Biochemist: A single tryptophan stands out in the site on this target, a type II toxin-antitoxin VapC family toxin from Cyanophyceae.

The target sequence is MSYLLDTDICIYWLKNREPFRTKVFQIGWQYIAISQITVAELYYGAYNSNPDHVESNLERVEGFIKSIEVLQLNQSVLHEFGQLKSWLRKQGRVVADFDLLIASIVHKFSSSYKMVAFRTYAP

The 66-residue minibinder starts as DALAAILEFLEDDLDELLERYREETGAPGTPVLPVIDVTPDEDGNSLTFTVTLSDDDSERTYEKVR

This is the structural model for those sequences.
């Protein structure tokens, strides 16, 4: 069984946070993937970091991406995104585009992947 | 359809399950790690979200159907 990690998990992994490091090692790298949406968010995080650390953070992000499977935004995912966004606009609902893309990726890959997310109790 | 169900689950149901988890386990002081398995029914008319919530002390599994 394979697992699709959300961006927050990846950030905690890159920072060597113990609870998530142990769980990722228990799963094994060959069973873990991220989406291209997470790749985009990790690049944004690196470029938006402390200017003194941007280059080193980019190197860490690129090394991480090379070591893990990346699920592509294929034509099917993009069609589902358009359908979902159009449907929501007709209901007067506005949802962030990345959230709509994530939902489309989860739907496309749900037969092969379980989603792993990160949540805190702190407000 | 399935896309709407997934979006609604991610926006609403996950937070509701986290609240149930807090109430049932006594509001754990460590981060909670959701593992979510999305399974369509035989006809594709609904999705079952099997959610395992865990922290350092506790683990619970919940189901939501959309």
């Amino acid at each position: 069984m394979s697992y699709l990690l959300d961006t927050d998990i990846c950030i905690y992994w890159l920072k060597n946070r113990e609870p998530f490091r142990t769980k990722v090692f228990q799963i094994g790298w060959q069973y873990i993937a991220i989406s291209q949406i997470t790749v985009a968010e990790l690049y944004y995080g690196a470029y938006n970091s402390n200017p003194d650390h941007v280059e080193s953070n980019l190197e860490r992000v690129e090394g991480f991406i090379k070591s893990i499977e990346v699920l592509q935004l294929n034509q099917s995912v993009l069609h589902e995104f358009g359908q979902l966004k159009s449907w929501l606009r007709k209901q007067g609902r506005v949802v962030a585009d990345f959230d709509l893309l994530i939902a489309s990726i989860v739907h496309k890959f749900s037969s092969s992947y379980k989603m792993v997310a990160f949540r805190t109790y702190a407000p | 359809d399935a896309l709407a169900a997934i979006l609604e689950f991610l926006e609403d149901d996950l937070d509701e399950l986290l609240e149930r988890y807090r109430e049932e386990t006594g509001a754990p002081g460590t981060p909670v790690l959701p593992v979510i398995d999305v399974t369509p029914d035989e006809d594709g008319n609904s999705l079952t979200f099997t959610v395992t919530l865990s922290d350092d002390d506790s683990e619970r599994t919940y189901e939501k159907v959309r």

How do they meet?

Structural biologist: Both the complexes and the binding outcomes are computational predictions, not measurements. The binder's first helix lies against that tryptophan, W87, and nearby helical residues, while its first strand pairs with the target strand running from K114 to R119.

Biochemist: Take the starting design as the reference, and substitute V32I and V35G in its first strand. V32 makes a backbone hydrogen bond with target R119, and V35 rests against target Y3, K114 and V116. Does this variant hold on more tightly?

Structural biologist: Seemingly not; its predicted grip loosens sharply, and no reliable pose emerges. Glycine removes a packing side chain and favors strands poorly, so I suspect V35G, though V32I could contribute.

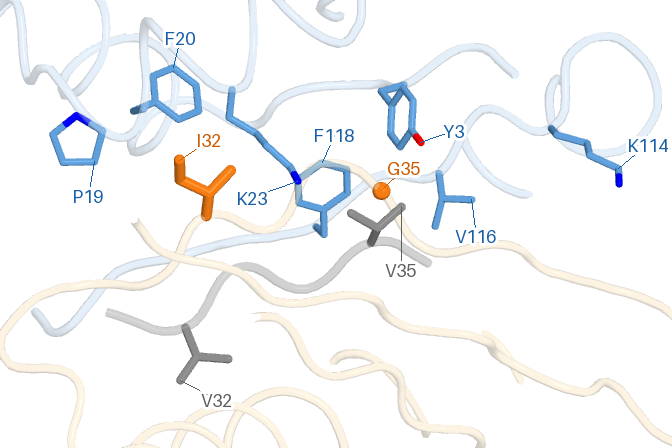
Binder V35G and V32I near target Y3, K114, V116 and F118, with old side chains gray, new ones orange and target residues blue. Dashes in these pictures mark polar contacts in a single prediction; only those that persist from model to model count as bonds in the text.

Biochemist: Next come L7G, L14A and Y21H in the first helix. L7 nestles among target L84, L88, V95, L100 and A103, L14 grazes R119, and Y21 has no consistent partner. Which way does binding move?

Structural biologist: Steeply downward in the prediction, with no dependable pose. Glycine would vacate a hydrophobic pocket and destabilize the helix, although the three substitutions cannot be separated.

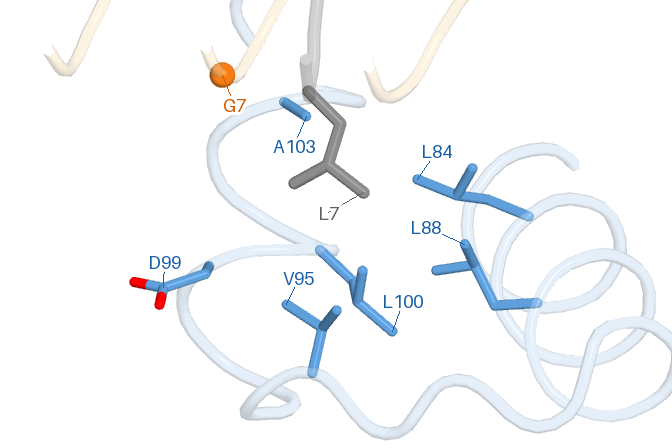
L7G laid onto the earlier pose, among target L84, L88, V95 and L100.

Biochemist: Now L33M, P34A and V38I. L33 touches target I9, F20, K23 and V116; P34 touches A117 and F118, bonding to A117's backbone; V38 brushes V106 and S110. Is it true that variant and reference bind about equally?

Structural biologist: False; the variant is predicted to bind far better and becomes the reference. M33 keeps K23 and V116, A34 keeps A117, and I38 remains peripheral. Those contacts hardly explain the gain. Alanine restores the backbone NH that proline lacks, perhaps helping the strand, but credit belongs to the set.

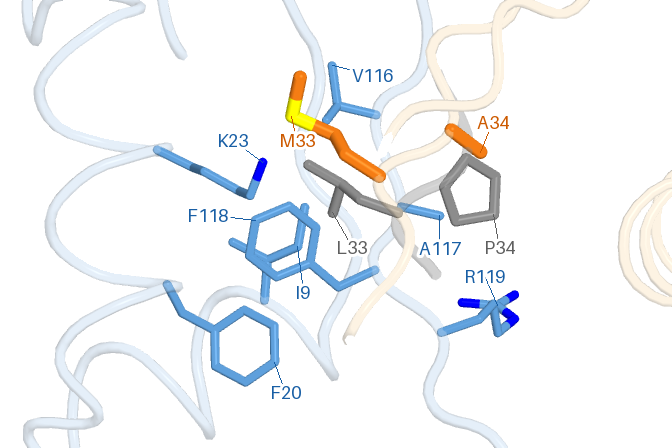
L33M and P34A beside target F20, K23, V116 and A117.

Biochemist: Consider R22A and D55N. R22 leans on target Y121, while D55, in a loop, has no regular contact. Is complex formation favored or disfavored?

Structural biologist: Neither, by prediction, so the reference stays. A22 still reaches Y121, and N55 makes a backbone hydrogen bond to target K23. The long arginine seems dispensable.

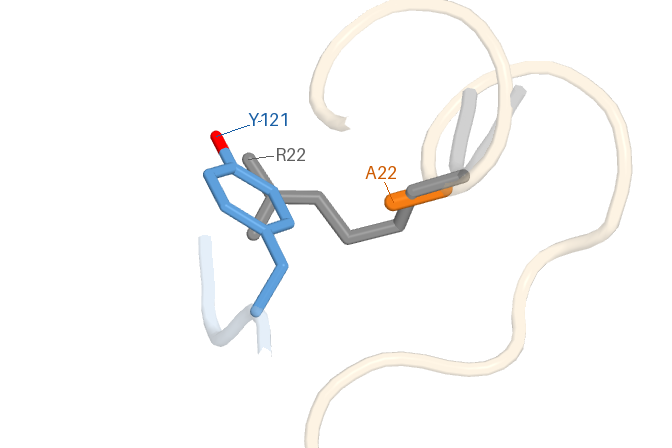
R22A beside target Y121.

Biochemist: What about L3M, G29N and M33A? L3 contacts target E80, L84, A103, S104 and H107, G29 nothing consistently, and M33 lies on K23 and V116. Is stronger binding predicted?

Structural biologist: No, it appears much weaker. M3 keeps the same partners and N29 skims P123, but A33 touches only F20. The pose shifts, and the helix loses contacts with target W87 and V95. Shortening residue 33 may deprive the strand of support.

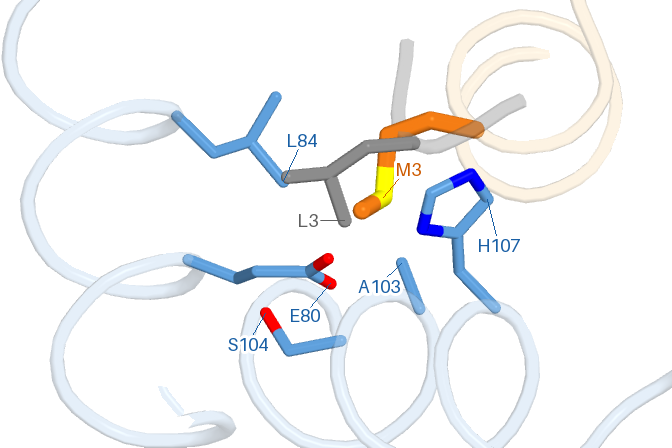
L3M among target E80, L84, A103, S104 and H107.

Biochemist: Then L14V, A34D and D56S. L14 grazes target R119, A34 packs and pairs with A117, and D56 has no lasting partner. Is the hold tighter?

Structural biologist: Seemingly not; the modelled grip is far looser, with no trustworthy pose. Aspartate is a poor strand former and would put charge against a nonpolar neighbor, while valine suits helices less than leucine. Either could matter.

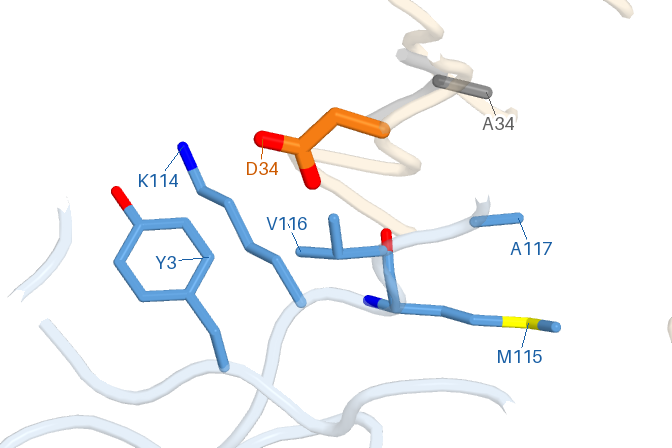
A34D laid onto the earlier pose, near target M115, V116 and A117.

Biochemist: Take A2Q, L3F and G29L. A2 just reaches target H107, L3 sits in its pocket between E80, L84, A103, S104 and H107, and G29 is free. In which direction does binding go?

Structural biologist: Downward, as computed. Q2 hydrogen-bonds to H107 and L29 meets Y121, but F3 loses A103 and S104. A rigid ring may fit the pocket less well, though it isn't tested alone.

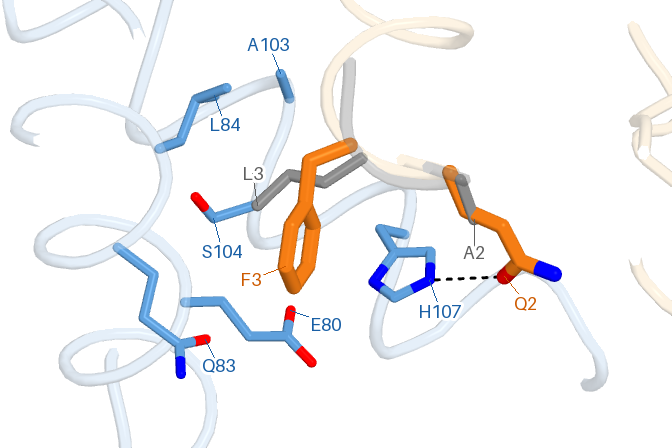
L3F and A2Q near target E80, L84 and H107.

Biochemist: Next are L10V, P31I and V35A. L10 touches target A103 and M115, P31 touches F20 and T120, and V35 touches K114. Suppose I claim binding stays about equal.

Structural biologist: False; predicted binding is far worse, and the pose is unresolved. Two hydrophobic side chains shrink and a loop loses its rigid proline, so several causes are plausible.

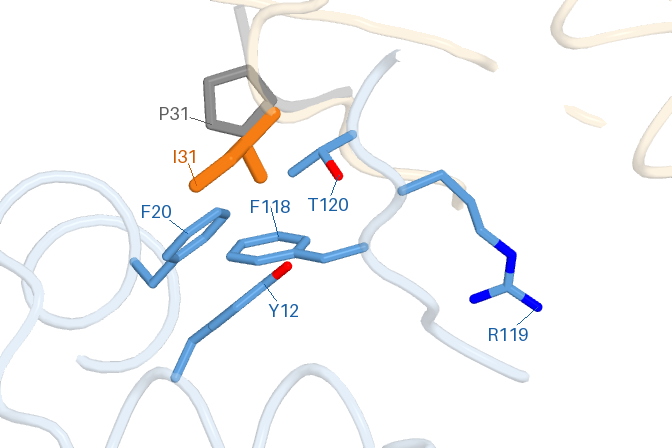
P31I laid onto the earlier pose, near target F20, F118 and T120.

Biochemist: Now D1N and L18T. D1 has no stable contact, and L18 lies against target R119. Do they favor or disfavor the complex?

Structural biologist: They favor it in the model, giving a new reference. N1 brushes W87 and T18 stays on R119. That arginine also gains packing from binder L14, a salt bridge from D15 and a hydrogen bond from R22 to its backbone. The smaller threonine may let it settle against the helix, though D1N could contribute.

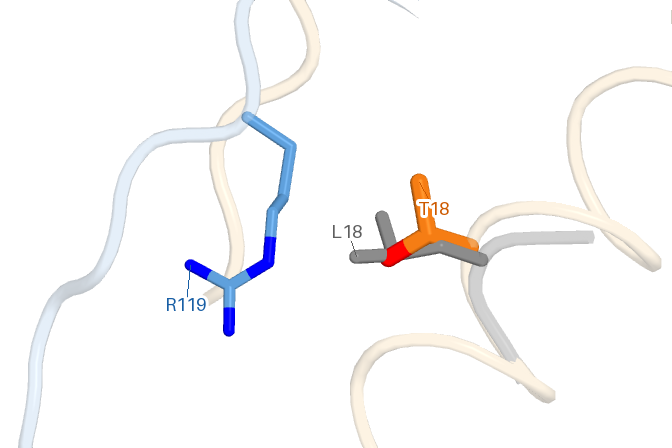
L18T beside target R119.

Biochemist: How about E19R, R22A and S54T? E19 has no steady partner, R22 bonds to target R119's backbone and touches Y121, and S54 hydrogen-bonds to K23. Is this variant predicted to bind more strongly?

Structural biologist: Yes, it appears to, and it becomes the reference. R19 and A22 both lie against Y121, T54 rests on K23, and binder T18 and P28 reach target T120 and P123. R22A was part of a neutral pair earlier, so the gain may come from arginine meeting the aromatic ring, from T54, or from the combination.

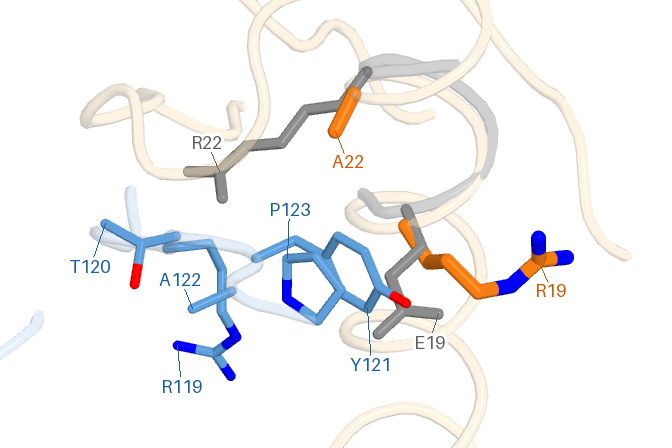
R22A and E19R near target R119, T120 and Y121.

Biochemist: Then E11L, L14A and T18L. E11 forms a salt bridge with target R93, L14 contacts R119, and T18 contacts R119 and T120. Does the grip tighten?

Structural biologist: Seemingly not; it loosens in the prediction. L11 finds V95 and D99, and L18 touches R119 and Y121, but A14 loses contact. The salt bridges from binder positions 11 and 15 both vanish, and the new packing probably cannot compensate.

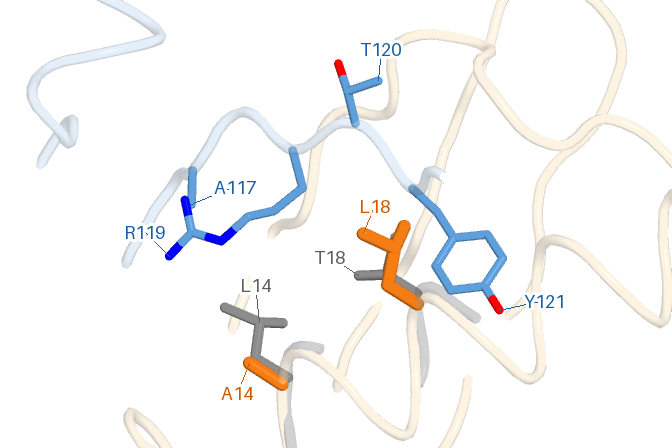
T18L and L14A near target R119, T120 and Y121.

Biochemist: Consider A2E, L10K and A22E. A2 touches target H107, L10 touches A103 and M115, and A22 touches Y121. Up or down?

Structural biologist: Down; computed binding deteriorates. E2 hydrogen-bonds to H107 and E22 keeps Y121, but K10 only skims I102 and M115, and binder L3 and L7 lose A103. A charge in this hydrophobic patch is the likeliest cost.

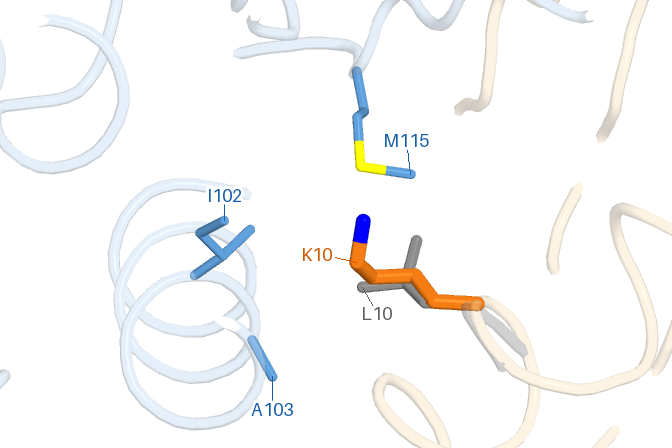
L10K near target I102, A103 and M115.

Biochemist: Now L7G with D15N. L7 contacts target L84, L88, L100 and A103, and D15 pairs with the charge of R119. About equal binding, true or false?

Structural biologist: False; the prediction is far worse. G7 scarcely reaches A103, and N15 scarcely reaches R119. Both L7G variants fare very badly, which suggests that the pocket needs filling, though the lost salt bridge may add to the damage.

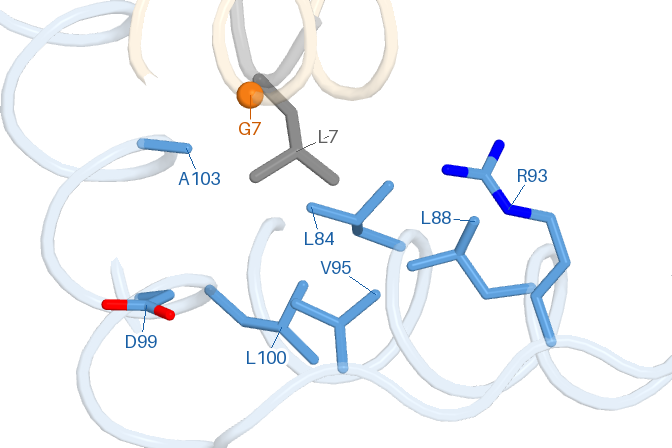
L7G among target L84, L88, L100 and A103.

Biochemist: Take L3M with R19K. L3 occupies its pocket by target L84 and H107, and R19 lies on Y121. Is complex formation helped or hindered?

Structural biologist: Neither, according to the model, and the reference stands. M3 keeps every partner except A103, and K19 still meets Y121. Long, flexible replacements seem tolerated, so the earlier loss with L3M more likely reflects M33A or G29N.

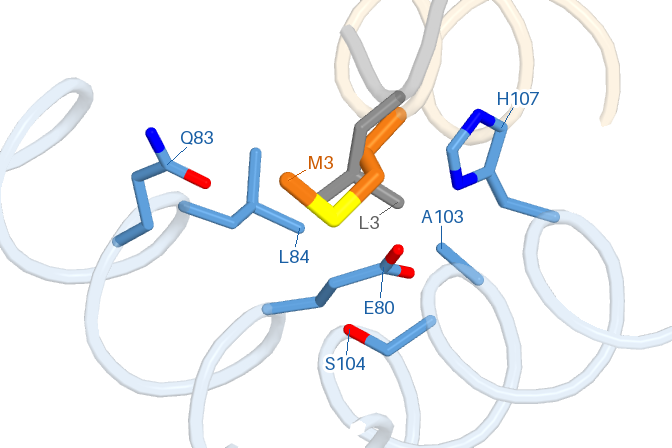
L3M among target E80, L84, S104 and H107.

Biochemist: And A2E with D55N? A2 rests on target H107, and D55 lightly touches K23. Is binding predicted to be stronger?

Structural biologist: No, it appears comparable, so neither is kept. E2 hydrogen-bonds to H107, and N55 remains marginal. An exposed bond may gain little over bonding to water. This also points away from A2E as the cause of the loss alongside L10K and A22E.

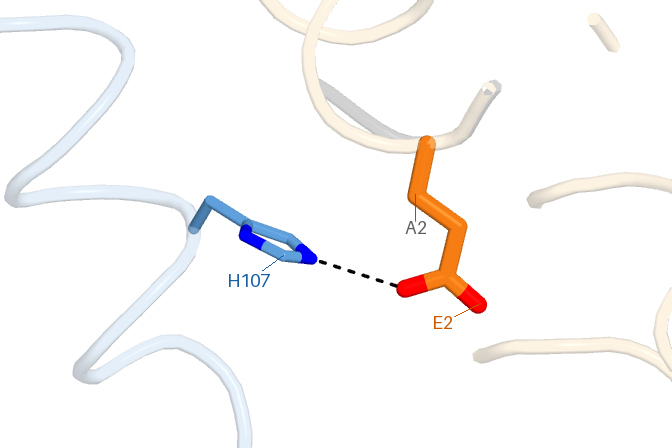
A2E beside target H107.

Biochemist: Next, A34L, V35A and I36F. A34 and I36 pack and pair with target A117 and M115 respectively, and V35 touches Y3, K114 and V116. Is there a firmer hold?

Structural biologist: Seemingly not; the expected grip is much weaker. The backbone bonds survive, but L34 packs against R119 instead, A35 retains only K114, and F36 stays on M115 while binder L10 loses it. Bulk at 34 and 36 may crowd the interface, and every variant that shrinks V35 has fared badly.

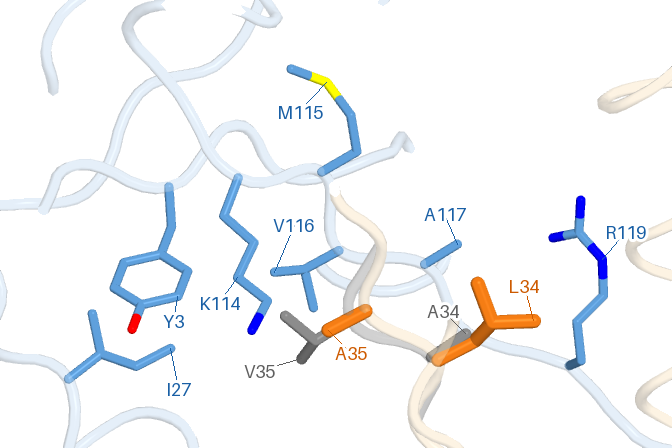
A34L and V35A near target Y3, K114, V116 and A117.

Biochemist: Now I6F and A34G. I6 touches target A103, V106 and H107, and A34 sits against A117. Which way does binding shift?

Structural biologist: Far downward, as modelled. F6 keeps only V106, and binder L3 and L7 lose A103, as though the ring props the helix away. G34 keeps its backbone bond but loses its packing. Either substitution could be responsible.

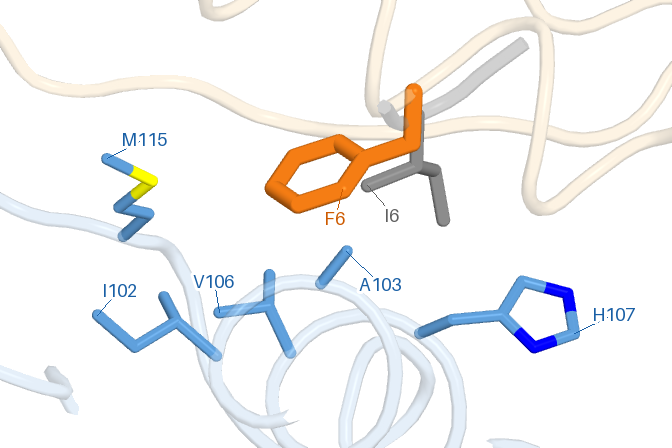
I6F near target A103, V106 and H107.

Biochemist: Which design is best overall?

Structural biologist: The one carrying D1N, L18T, E19R, R22A, L33M, P34A, V38I and S54T. It is predicted to bind far better than the start, with a confidently modelled interface.

Its sequence is NALAAILEFLEDDLDELTRRYAEETGAPGTPVMAVIDITPDEDGNSLTFTVTLTDDDSERTYEKVR

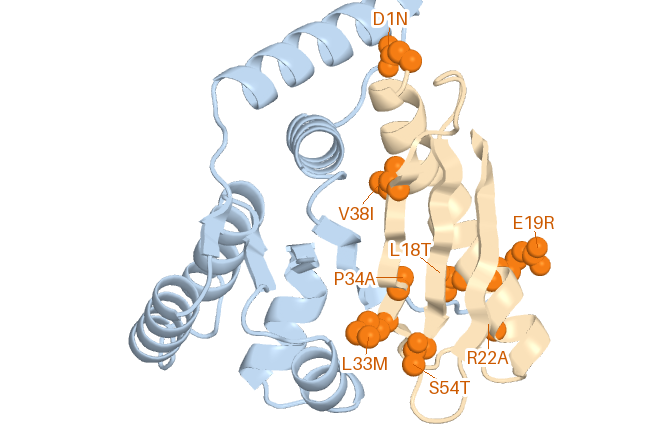
The final complex, with target pale blue, binder pale orange and side chains that differ from the start as orange spheres.

Biochemist: So what does this target want from a binder?

Structural biologist: Substitutions come in groups, so single-position preferences are inferences. The predictions favor an aliphatic helix face, binder L3, I6, L7 and L10, against the target patch around L84, L100, A103 and M115. Beside it, they favor acidic E11 and D15 for target R93 and R119, L14 and a small T18 against R119, and a long basic residue at 19 on Y121.

They also favor a strand whose positions 32, 34 and 36 pair with target R119, A117 and M115, with methionine at 33, alanine at 34 and valine at 35. They disfavor glycine at 7, charge at 10, aromatic rings at 3, 6 or 36, smaller residues at 14, 33 or 35, and aspartate, leucine or glycine at 34. Extra hydrogen bonds from positions 2 and 55 bring no predicted benefit.